Scientist: The target is the bacterial acetyltransferase EpsM: MIIEFEGKTPRIHPTAWIAPTAVIIGDVEIGPDSSVFYGCVLRADVNAIRIGARTNIQDNSVLHVDGNAPCILGDDVTVGHMALVHGTTVGNGTLVGMKSTLLSRSVIGEGALIAAGAVVLEDMEIPDRALAAGVPAKIRRELSEEQSAGFIPHAGRYVELSKRHNAALGE

The starting nanobody, numbered sequentially along its chain, is: QLQLVESGGGLVQAGGSLRLSCTASGSFYDMGWFRQGPGKEREFVAVIFIGSGFTYYVDSVKGRFTISRDNAKNTLYLQMNSLKSEDTAVYYCAAASEPGSLMRYWGKGTRVTVSS

Folding the sequences together gives this model.
């Protein structure tokens, strides 16, 4: 469901896939080959949501914003099921674990891993290739280059999977 | 145990071609190629997904590189055409241990040097 809010309508690249049960509201831009899975809510009513290419937002995740904090996801980002990404900037190739919470004005680097269930506090900075985990999240270690590089084809699998979901729904 | 052995690297002039091979010693799922250039972090190049056969490439190599696999020989290939100096890197074969999982197995790499 695509909803205009206060004169701003979501702009979704033609090759992106949006599940039928997803709700996308307001000042949202979604790049090529990105996907928004079932039950997601992307609500850009008081600031912008910007999503790059080949990024996947998995089932029942919520993206929201603050008046001073847009939500910006780069390319090849994976947002696991039931995550809350709230006014956060997330670098390319990062994996945001399922059920994690990213709070306003936090900044996540490239090729990072936010562990499942982690809570990244407001204004927290997570470096490139960092593993962050816990409640509240702490930087636990640096990922190997192999681990971080592997997040790119992982996002690619969701590009392929979203095309299969689109085909199954449009039969 | 899954082992991955790359071959086919070497020195080539810009505009030339090379074919890399990766022989797997056992069963594998998704397989791909990564590379690490001088002073750079390891980056994704191409992957082929088991079952579907869907191929996926980093933008900088689209139209020049082709990933393929021969299931009978348990071998992954990377055909590299129209090589550029920026393609100079150590190329690594990688494989997933389970369907849909991250890459867990890595070869030791094969060096490709593209001279201008």
């Amino acid at each position: 469901m695509i909803i205009e809010f206060e004169g701003k309508t979501p702009r979704i690249h033609p090759t992106a896939w949006i599940a039928p049960t997803a709700v996308i509201i307001g000042d949202v831009e979604i790049g090529p080959d990105s996907s928004v899975f079932y039950g997601c809510v992307l609500r850009a009513d008081v600031n912008a949501i910007r999503i790059g290419a080949r990024t996947n937002i998995q089932d029942n995740s919520v993206l929201h914003v603050d008046g001073n904090a847009p939500c910006i996801l780069g390319d090849d980002v994976t947002v696991g099921h039931m995550a809350l990404v709230h006014g956060t900037t997330v670098g390319n190739g990062t994996l945001v674990g399922m059920k994690s919470t990213l709070l306003s004005r936090s900044v996540i680097g490239e090729g990072a891993l936010i562990a499942a269930g982690a809570v990244v506090l407001e204004d927290m900075e997570i470096p490139d290739r960092a593993l962050a985990a816990g409640v509240p999240a702490k930087i636990r270690r640096e990922l190997s280059e192999e681990q971080s590089a592997g997040f790119i084809p992982h996002a690619g699998r969701y590009v392929e999977l979203s095309k299969r979901h689109n085909a199954a729904l449009g039969e | 145990q899954l082992q991955l052995v790359e071959s086919g690297g070497g020195l080539v002039q810009a505009g030339g071609s090379l074919r890399l091979s990766c022989t797997a010693s056992g069963s594998f799922y998704d397989m791909g190629w990564f590379r690490q250039g001088p002073g750079k972090e390891r980056e994704f190049v191409a992957v082929i997904f088991i079952g579907s056969g869907f191929t996926y490439y980093v933008d900088s190599v689209k139209g020049r590189f082709t990933i393929s696999r021969d299931n009978a020989k348990n071998t992954l290939y990377l055909q590299m055409n129209s090589l550029k100096s920026e393609d100079t890197a150590v190329y690594y074969c990688a494989a997933a241990s389970e369907p849909g999982s991250l890459m867990r197995y890595w070869g030791k790499g094969t060096r490709v040097t593209v001279s201008s």

All structures and binding effects here are inferred by computation, not measured.

The first trial pairs D30W with F54R in the binder. What happens?

Colleague: Asp30 starts in a salt bridge with target Arg157, and Phe54 rests against target Glu160. With both replaced, predicted affinity decreases. No reliable pose emerges, but losing the charge pair is a plausible cost.

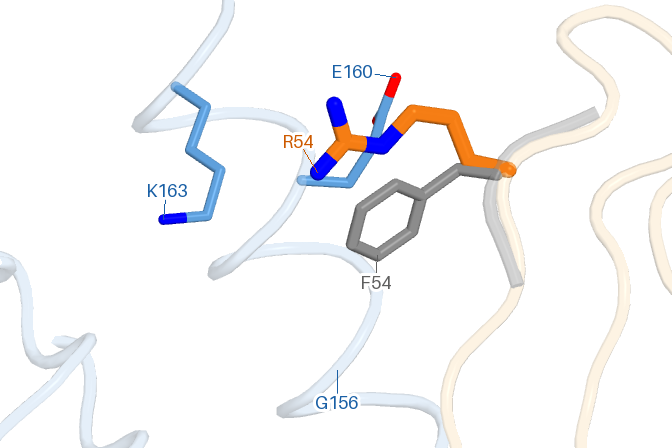
F54R is overlaid on the earlier pose, with the old side chain gray, the new one orange, and target Gly156, Glu160 and Lys163 blue. In every panel, a dashed line is a polar contact in that particular model; the text follows the consensus of the predictions, so the two can differ.

Scientist: What about F54L, Y56N and L102H?

Colleague: Besides Phe54, this replaces Tyr56, which hydrogen bonds to target Arg54 and Asp76, and Leu102, which lies against target Phe151 and His154. The modelled interface deteriorates. The new contacts are uncertain, though smaller or more polar side chains may cover this surface less well.

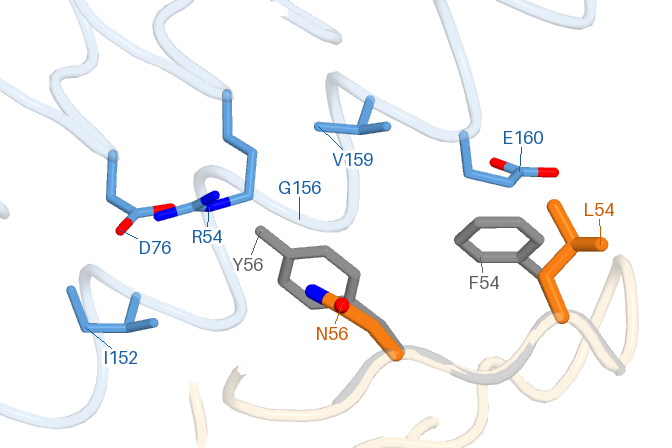
Y56N and F54L are overlaid on the earlier pose near target Arg54, Asp76 and Glu160.

Scientist: And D30S, F54S and Y56R together?

Colleague: The old residues engage target Arg157, Glu160 and Arg54, respectively. The modelled interaction gets weaker, with no dependable geometry. Serine cannot keep the salt bridge, and the new arginine may repel target Arg54.

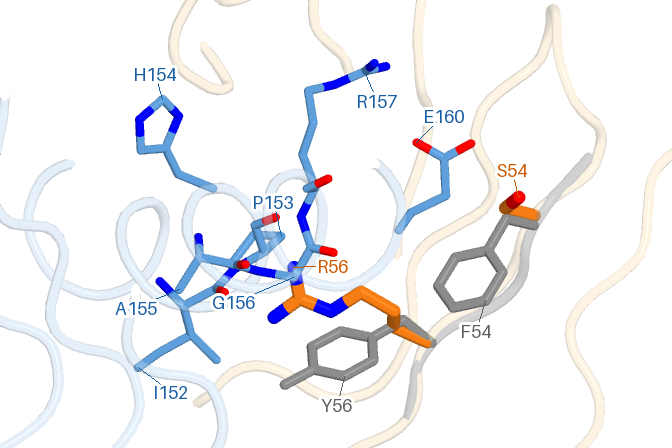
Y56R and F54S are overlaid on the earlier pose near target Ile152, Gly156 and Glu160.

Scientist: How does F49L with Y56M fare?

Colleague: Phe49 lies over target Gly156 and Arg157, and Tyr56 also touches that glycine. Predicted affinity decreases. The placement is unresolved, but flat rings may suit the helix surface that glycine leaves exposed, and methionine lacks the tyrosine hydroxyl.

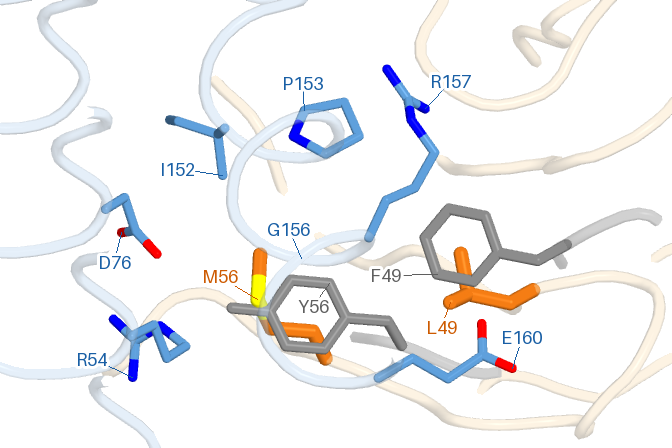
Y56M and F49L appear with target Arg54, Asp76, Gly156 and Arg157.

Scientist: Suppose F49L comes with F54L and G100S.

Colleague: Both phenylalanines sit on the target helix, while Gly100 grazes its His154 and Arg157. The modelled interface deteriorates, leaving no clear pose. Lost aromatic packing could be responsible, as could reduced loop flexibility without the glycine.

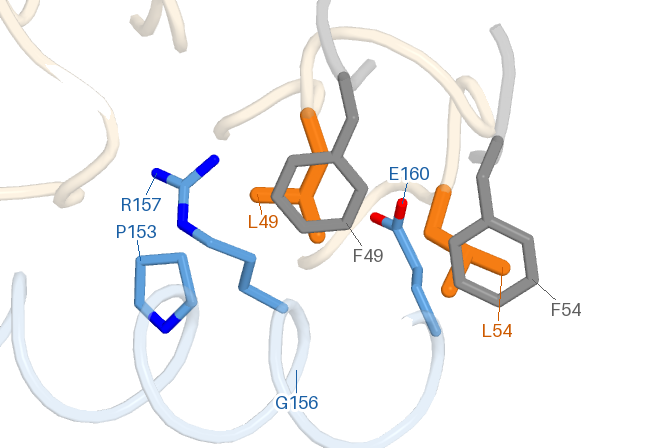
F49L and F54L appear with target Pro153, Gly156, Arg157 and Glu160.

Scientist: What does F49Y do alone?

Colleague: It adds a hydroxyl to the ring covering target Gly156 and Arg157. Predicted affinity increases, and this becomes the working design. Tyr49 keeps that packing and hydrogen bonds to the target backbone at Pro153 and Arg157. Those bonds probably outweigh the loss of a salt bridge between binder Asp59 and target Arg54.

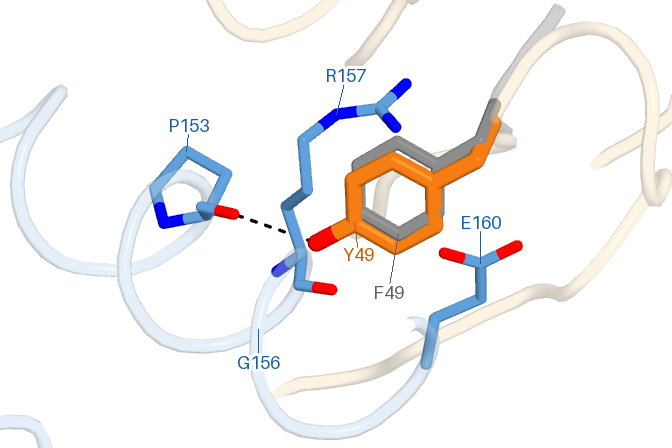
F49Y appears with target Pro153, Gly156, Arg157 and Glu160.

Scientist: On that background, what about I50V, E98S and P99L?

Colleague: Ile50 only brushes target Arg157, and the other two have no lasting target contact. The modelled interaction gets much weaker, and no trustworthy pose results. The old contacts do not explain this.

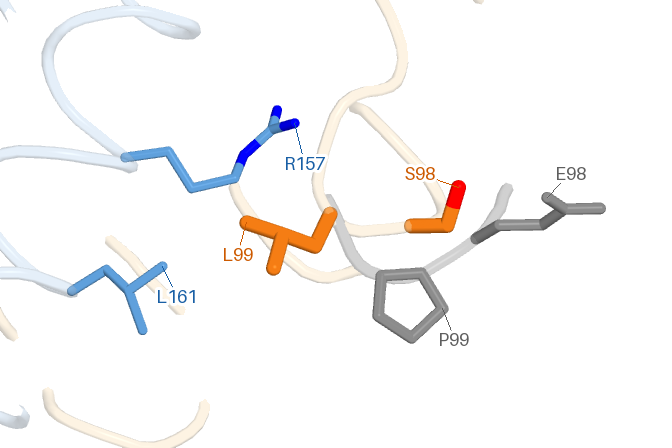
P99L and E98S appear with target Arg157 and Leu161.

Scientist: And G51Y with S97T?

Colleague: Neither original residue steadily touches the target. Predicted affinity decreases sharply. With no reliable structure, one can only suggest that the added bulk disturbs the binder's own loops.

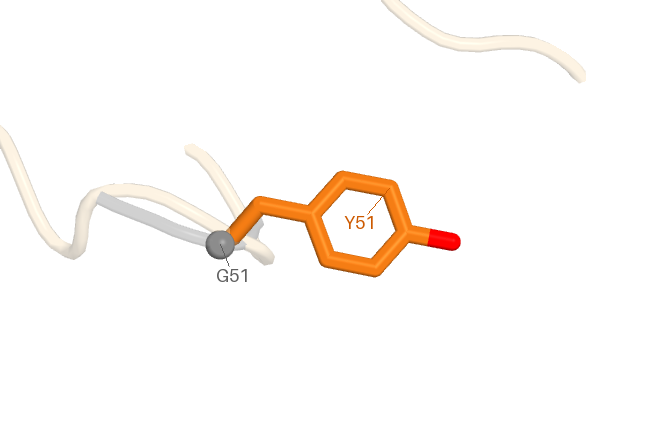
G51Y is overlaid on the earlier pose, with no target residue close enough to draw.

Scientist: What follows from R104Y by itself?

Colleague: Arg104 has no consistent partner on the target. The modelled interface deteriorates greatly. The tyrosine cannot be placed with confidence, and the contacts offer no explanation.

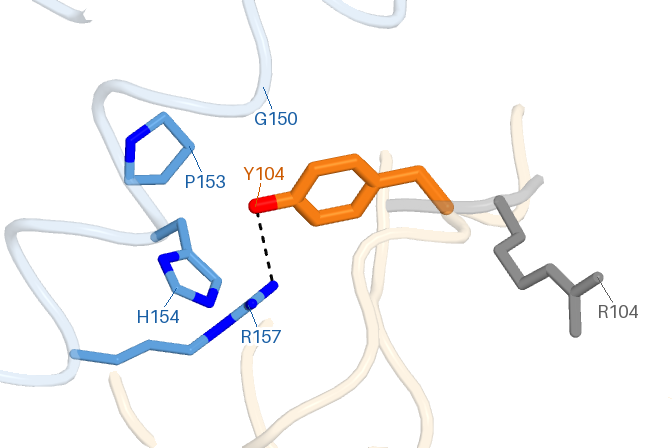
R104Y appears with target Gly150, Pro153, His154 and Arg157.

Scientist: How about S52N with F54R?

Colleague: Ser52 hydrogen bonds to target Glu160, and both old residues lean on it. There is a large decrease in predicted affinity, with no settled pose. Arginine could in principle pair with that glutamate, but the close fit of a small hydroxyl and a ring may matter more.

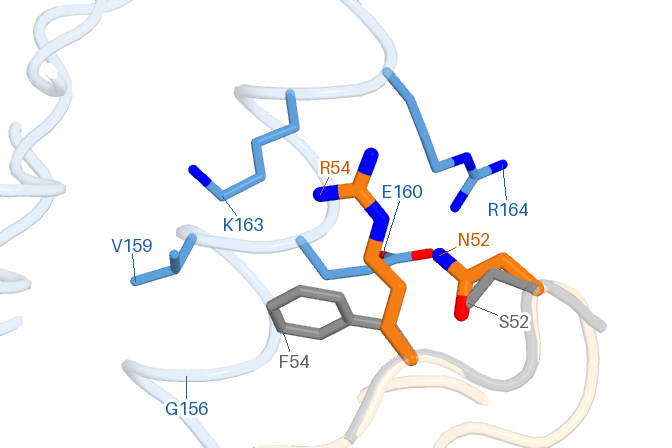
F54R and S52N are overlaid on the earlier pose near target Glu160, Lys163 and Arg164.

Scientist: And the single substitution F54W?

Colleague: It enlarges the ring resting on target Glu160. The modelled interaction gets far weaker. Its geometry is uncertain, so the cause is too, although the larger ring may fit poorly in this particular background.

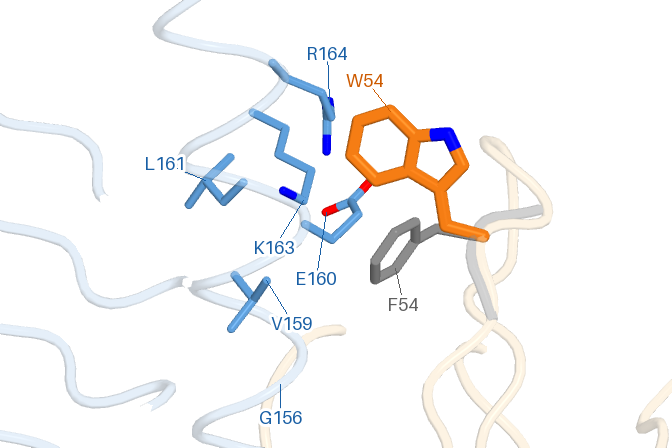
F54W is overlaid on the earlier pose near target Val159, Glu160 and Lys163.

Scientist: What do V47L, I50E and S52M do?

Colleague: Val47 sits against target Pro153, Ile50 skims target Arg157, and Ser52 bonds to target Glu160. Predicted affinity decreases steeply, and no convincing arrangement emerges. Crowding at the proline or losing the serine's hydrogen bond could contribute.

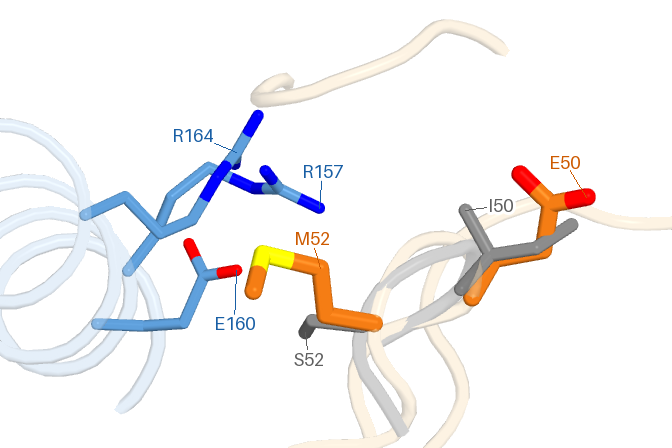
S52M and I50E are overlaid on the earlier pose near target Arg157, Glu160 and Arg164.

Scientist: What about combining F54W, P99I and R104Y?

Colleague: Of the old residues, only Phe54 has a steady contact, with target Glu160. The modelled interface improves, and all three substitutions join the working design. Trp54 covers target Gly156, Val159 and Glu160. Ile99 nestles against target Arg157, Tyr158 and Leu161, and its backbone hydrogen bonds to that arginine. Tyr104 bonds to the same arginine and lies over target Gly150 and Pro153.

Elsewhere, binder Tyr29 gains packing against target Arg157 and hydrogen bonds to target Glu160 and Arg164. Binder Tyr56 lets go of target Asp76 and Gly156, and binder Leu102 leaves target Phe151. Since F54W and R104Y each sharply decrease predicted affinity alone, their effects seem to depend on context. Replacing the rigid proline may let the loop settle differently, but no trial isolates P99I.

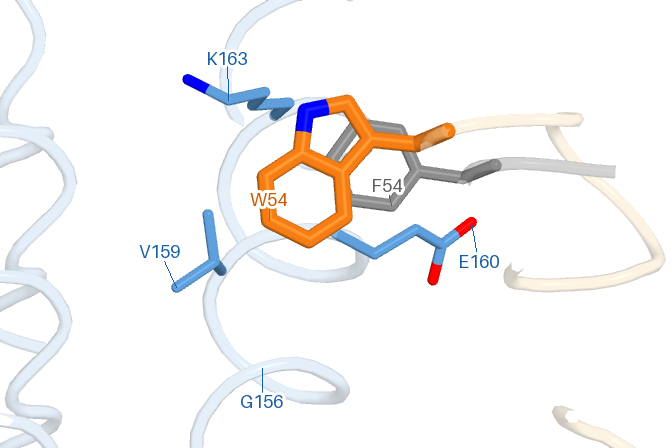
F54W appears with target Gly156, Val159, Glu160 and Lys163.

Scientist: From there, how do I99L and Y104L fare?

Colleague: Ile99 and Tyr104 both hold target Arg157 and pack along its helix. The modelled interaction gets much weaker, with no clear pose. Leucine cannot supply the tyrosine's side-chain hydrogen bond, and its branching may suit position 99 less well than isoleucine's.

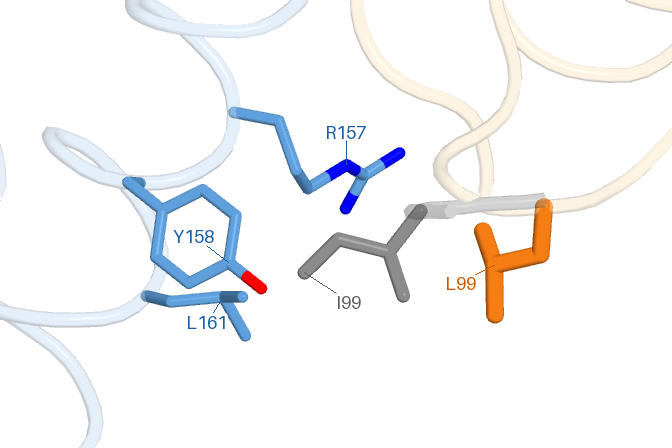
I99L appears with target Arg157, Tyr158 and Leu161.

Scientist: What happens with S101R?

Colleague: Ser101 makes a backbone hydrogen bond to target Arg157. The modelled interface deteriorates severely. The new contacts are unresolved, but a long, positive side chain may crowd or repel that arginine.

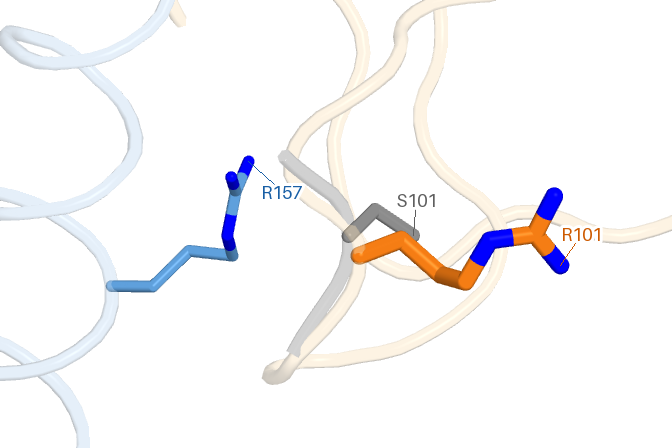
S101R appears with target Arg157.

Scientist: And E98S with M103N?

Colleague: Glu98 has only a glancing contact with target Arg157, and Met103 has no stable target partner. Predicted affinity increases, so both substitutions enter the working design. Ser98 remains marginal, while Asn103 hydrogen bonds to target Gln147. That amide pairing is a plausible reason, though this trial cannot separate the two changes.

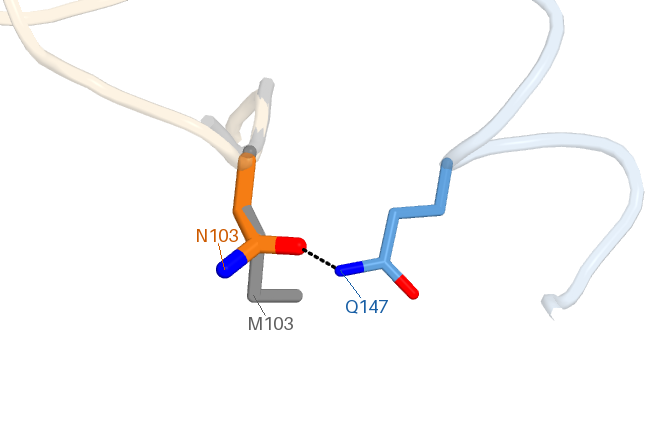
M103N appears with target Gln147.

Scientist: What does G100H do?

Colleague: Gly100 lightly touches target His154 and Arg157. The modelled interaction gets stronger, and the substitution is kept. His100 only grazes those residues and target Tyr158. Binder Trp54 gains contact with target Lys163, while binder Tyr29 loses its bond to target Arg164 and binder Ile99 leaves target Leu161. These shifts do not clearly explain the gain.

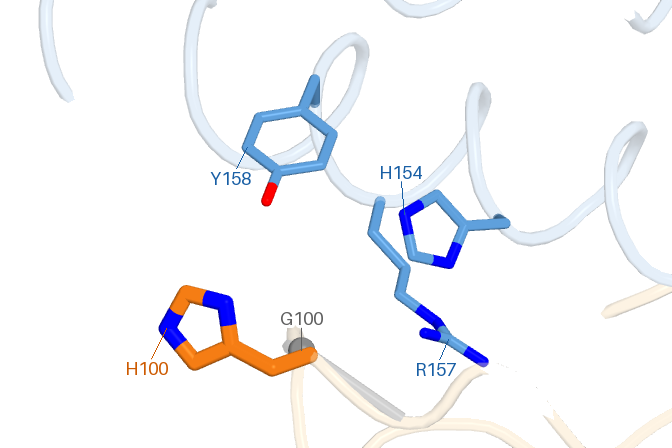
G100H appears with target His154, Arg157 and Tyr158.

Scientist: Where does that leave the design?

Colleague: The best design overall carries F49Y, F54W, E98S, P99I, G100H, M103N and R104Y. Its interface is confidently modelled, and its predicted affinity is far above that of the start. Its sequence is: QLQLVESGGGLVQAGGSLRLSCTASGSFYDMGWFRQGPGKEREFVAVIYIGSGWTYYVDSVKGRFTISRDNAKNTLYLQMNSLKSEDTAVYYCAAASSIHSLNYYWGKGTRVTVSS

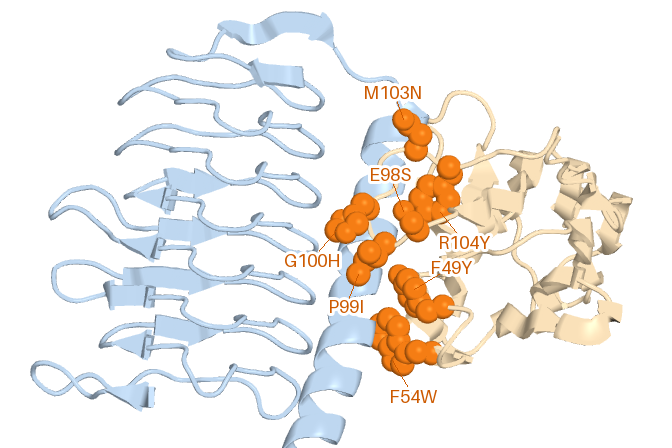
The whole final complex shows the target in pale blue and the binder in pale orange, with side chains that differ from the start as orange spheres.

Scientist: What does this target want from a binder?

Colleague: The predictions favor surrounding target Arg157 with a negative charge at binder position 30, a tyrosine hydroxyl at 104, and backbone hydrogen bonds from 98, 99 and 101. They favor tyrosines at 49 and 104, whose rings cover target Gly156 and Gly150, and hydroxyls at 29 and 52 for target Glu160. Tryptophan at 54, isoleucine at 99 and tyrosine at 104 are favored as a set.

Binder Phe34, Phe44 and Val47 supply hydrophobic packing around target Pro153. Toward the edges, binder Tyr56, Glu41 and Asn103 make polar links to target Arg54, Arg129 and Gln147, respectively. Histidine is preferred to glycine at binder position 100, for unclear reasons.

The predictions disfavor arginine at binder position 101, and F54W or R104Y introduced alone. They also disfavor combinations that remove the binder's Asp30, Ser52 or rings at 49, 54 and 56, although those trials cannot assign the cost to any one substitution.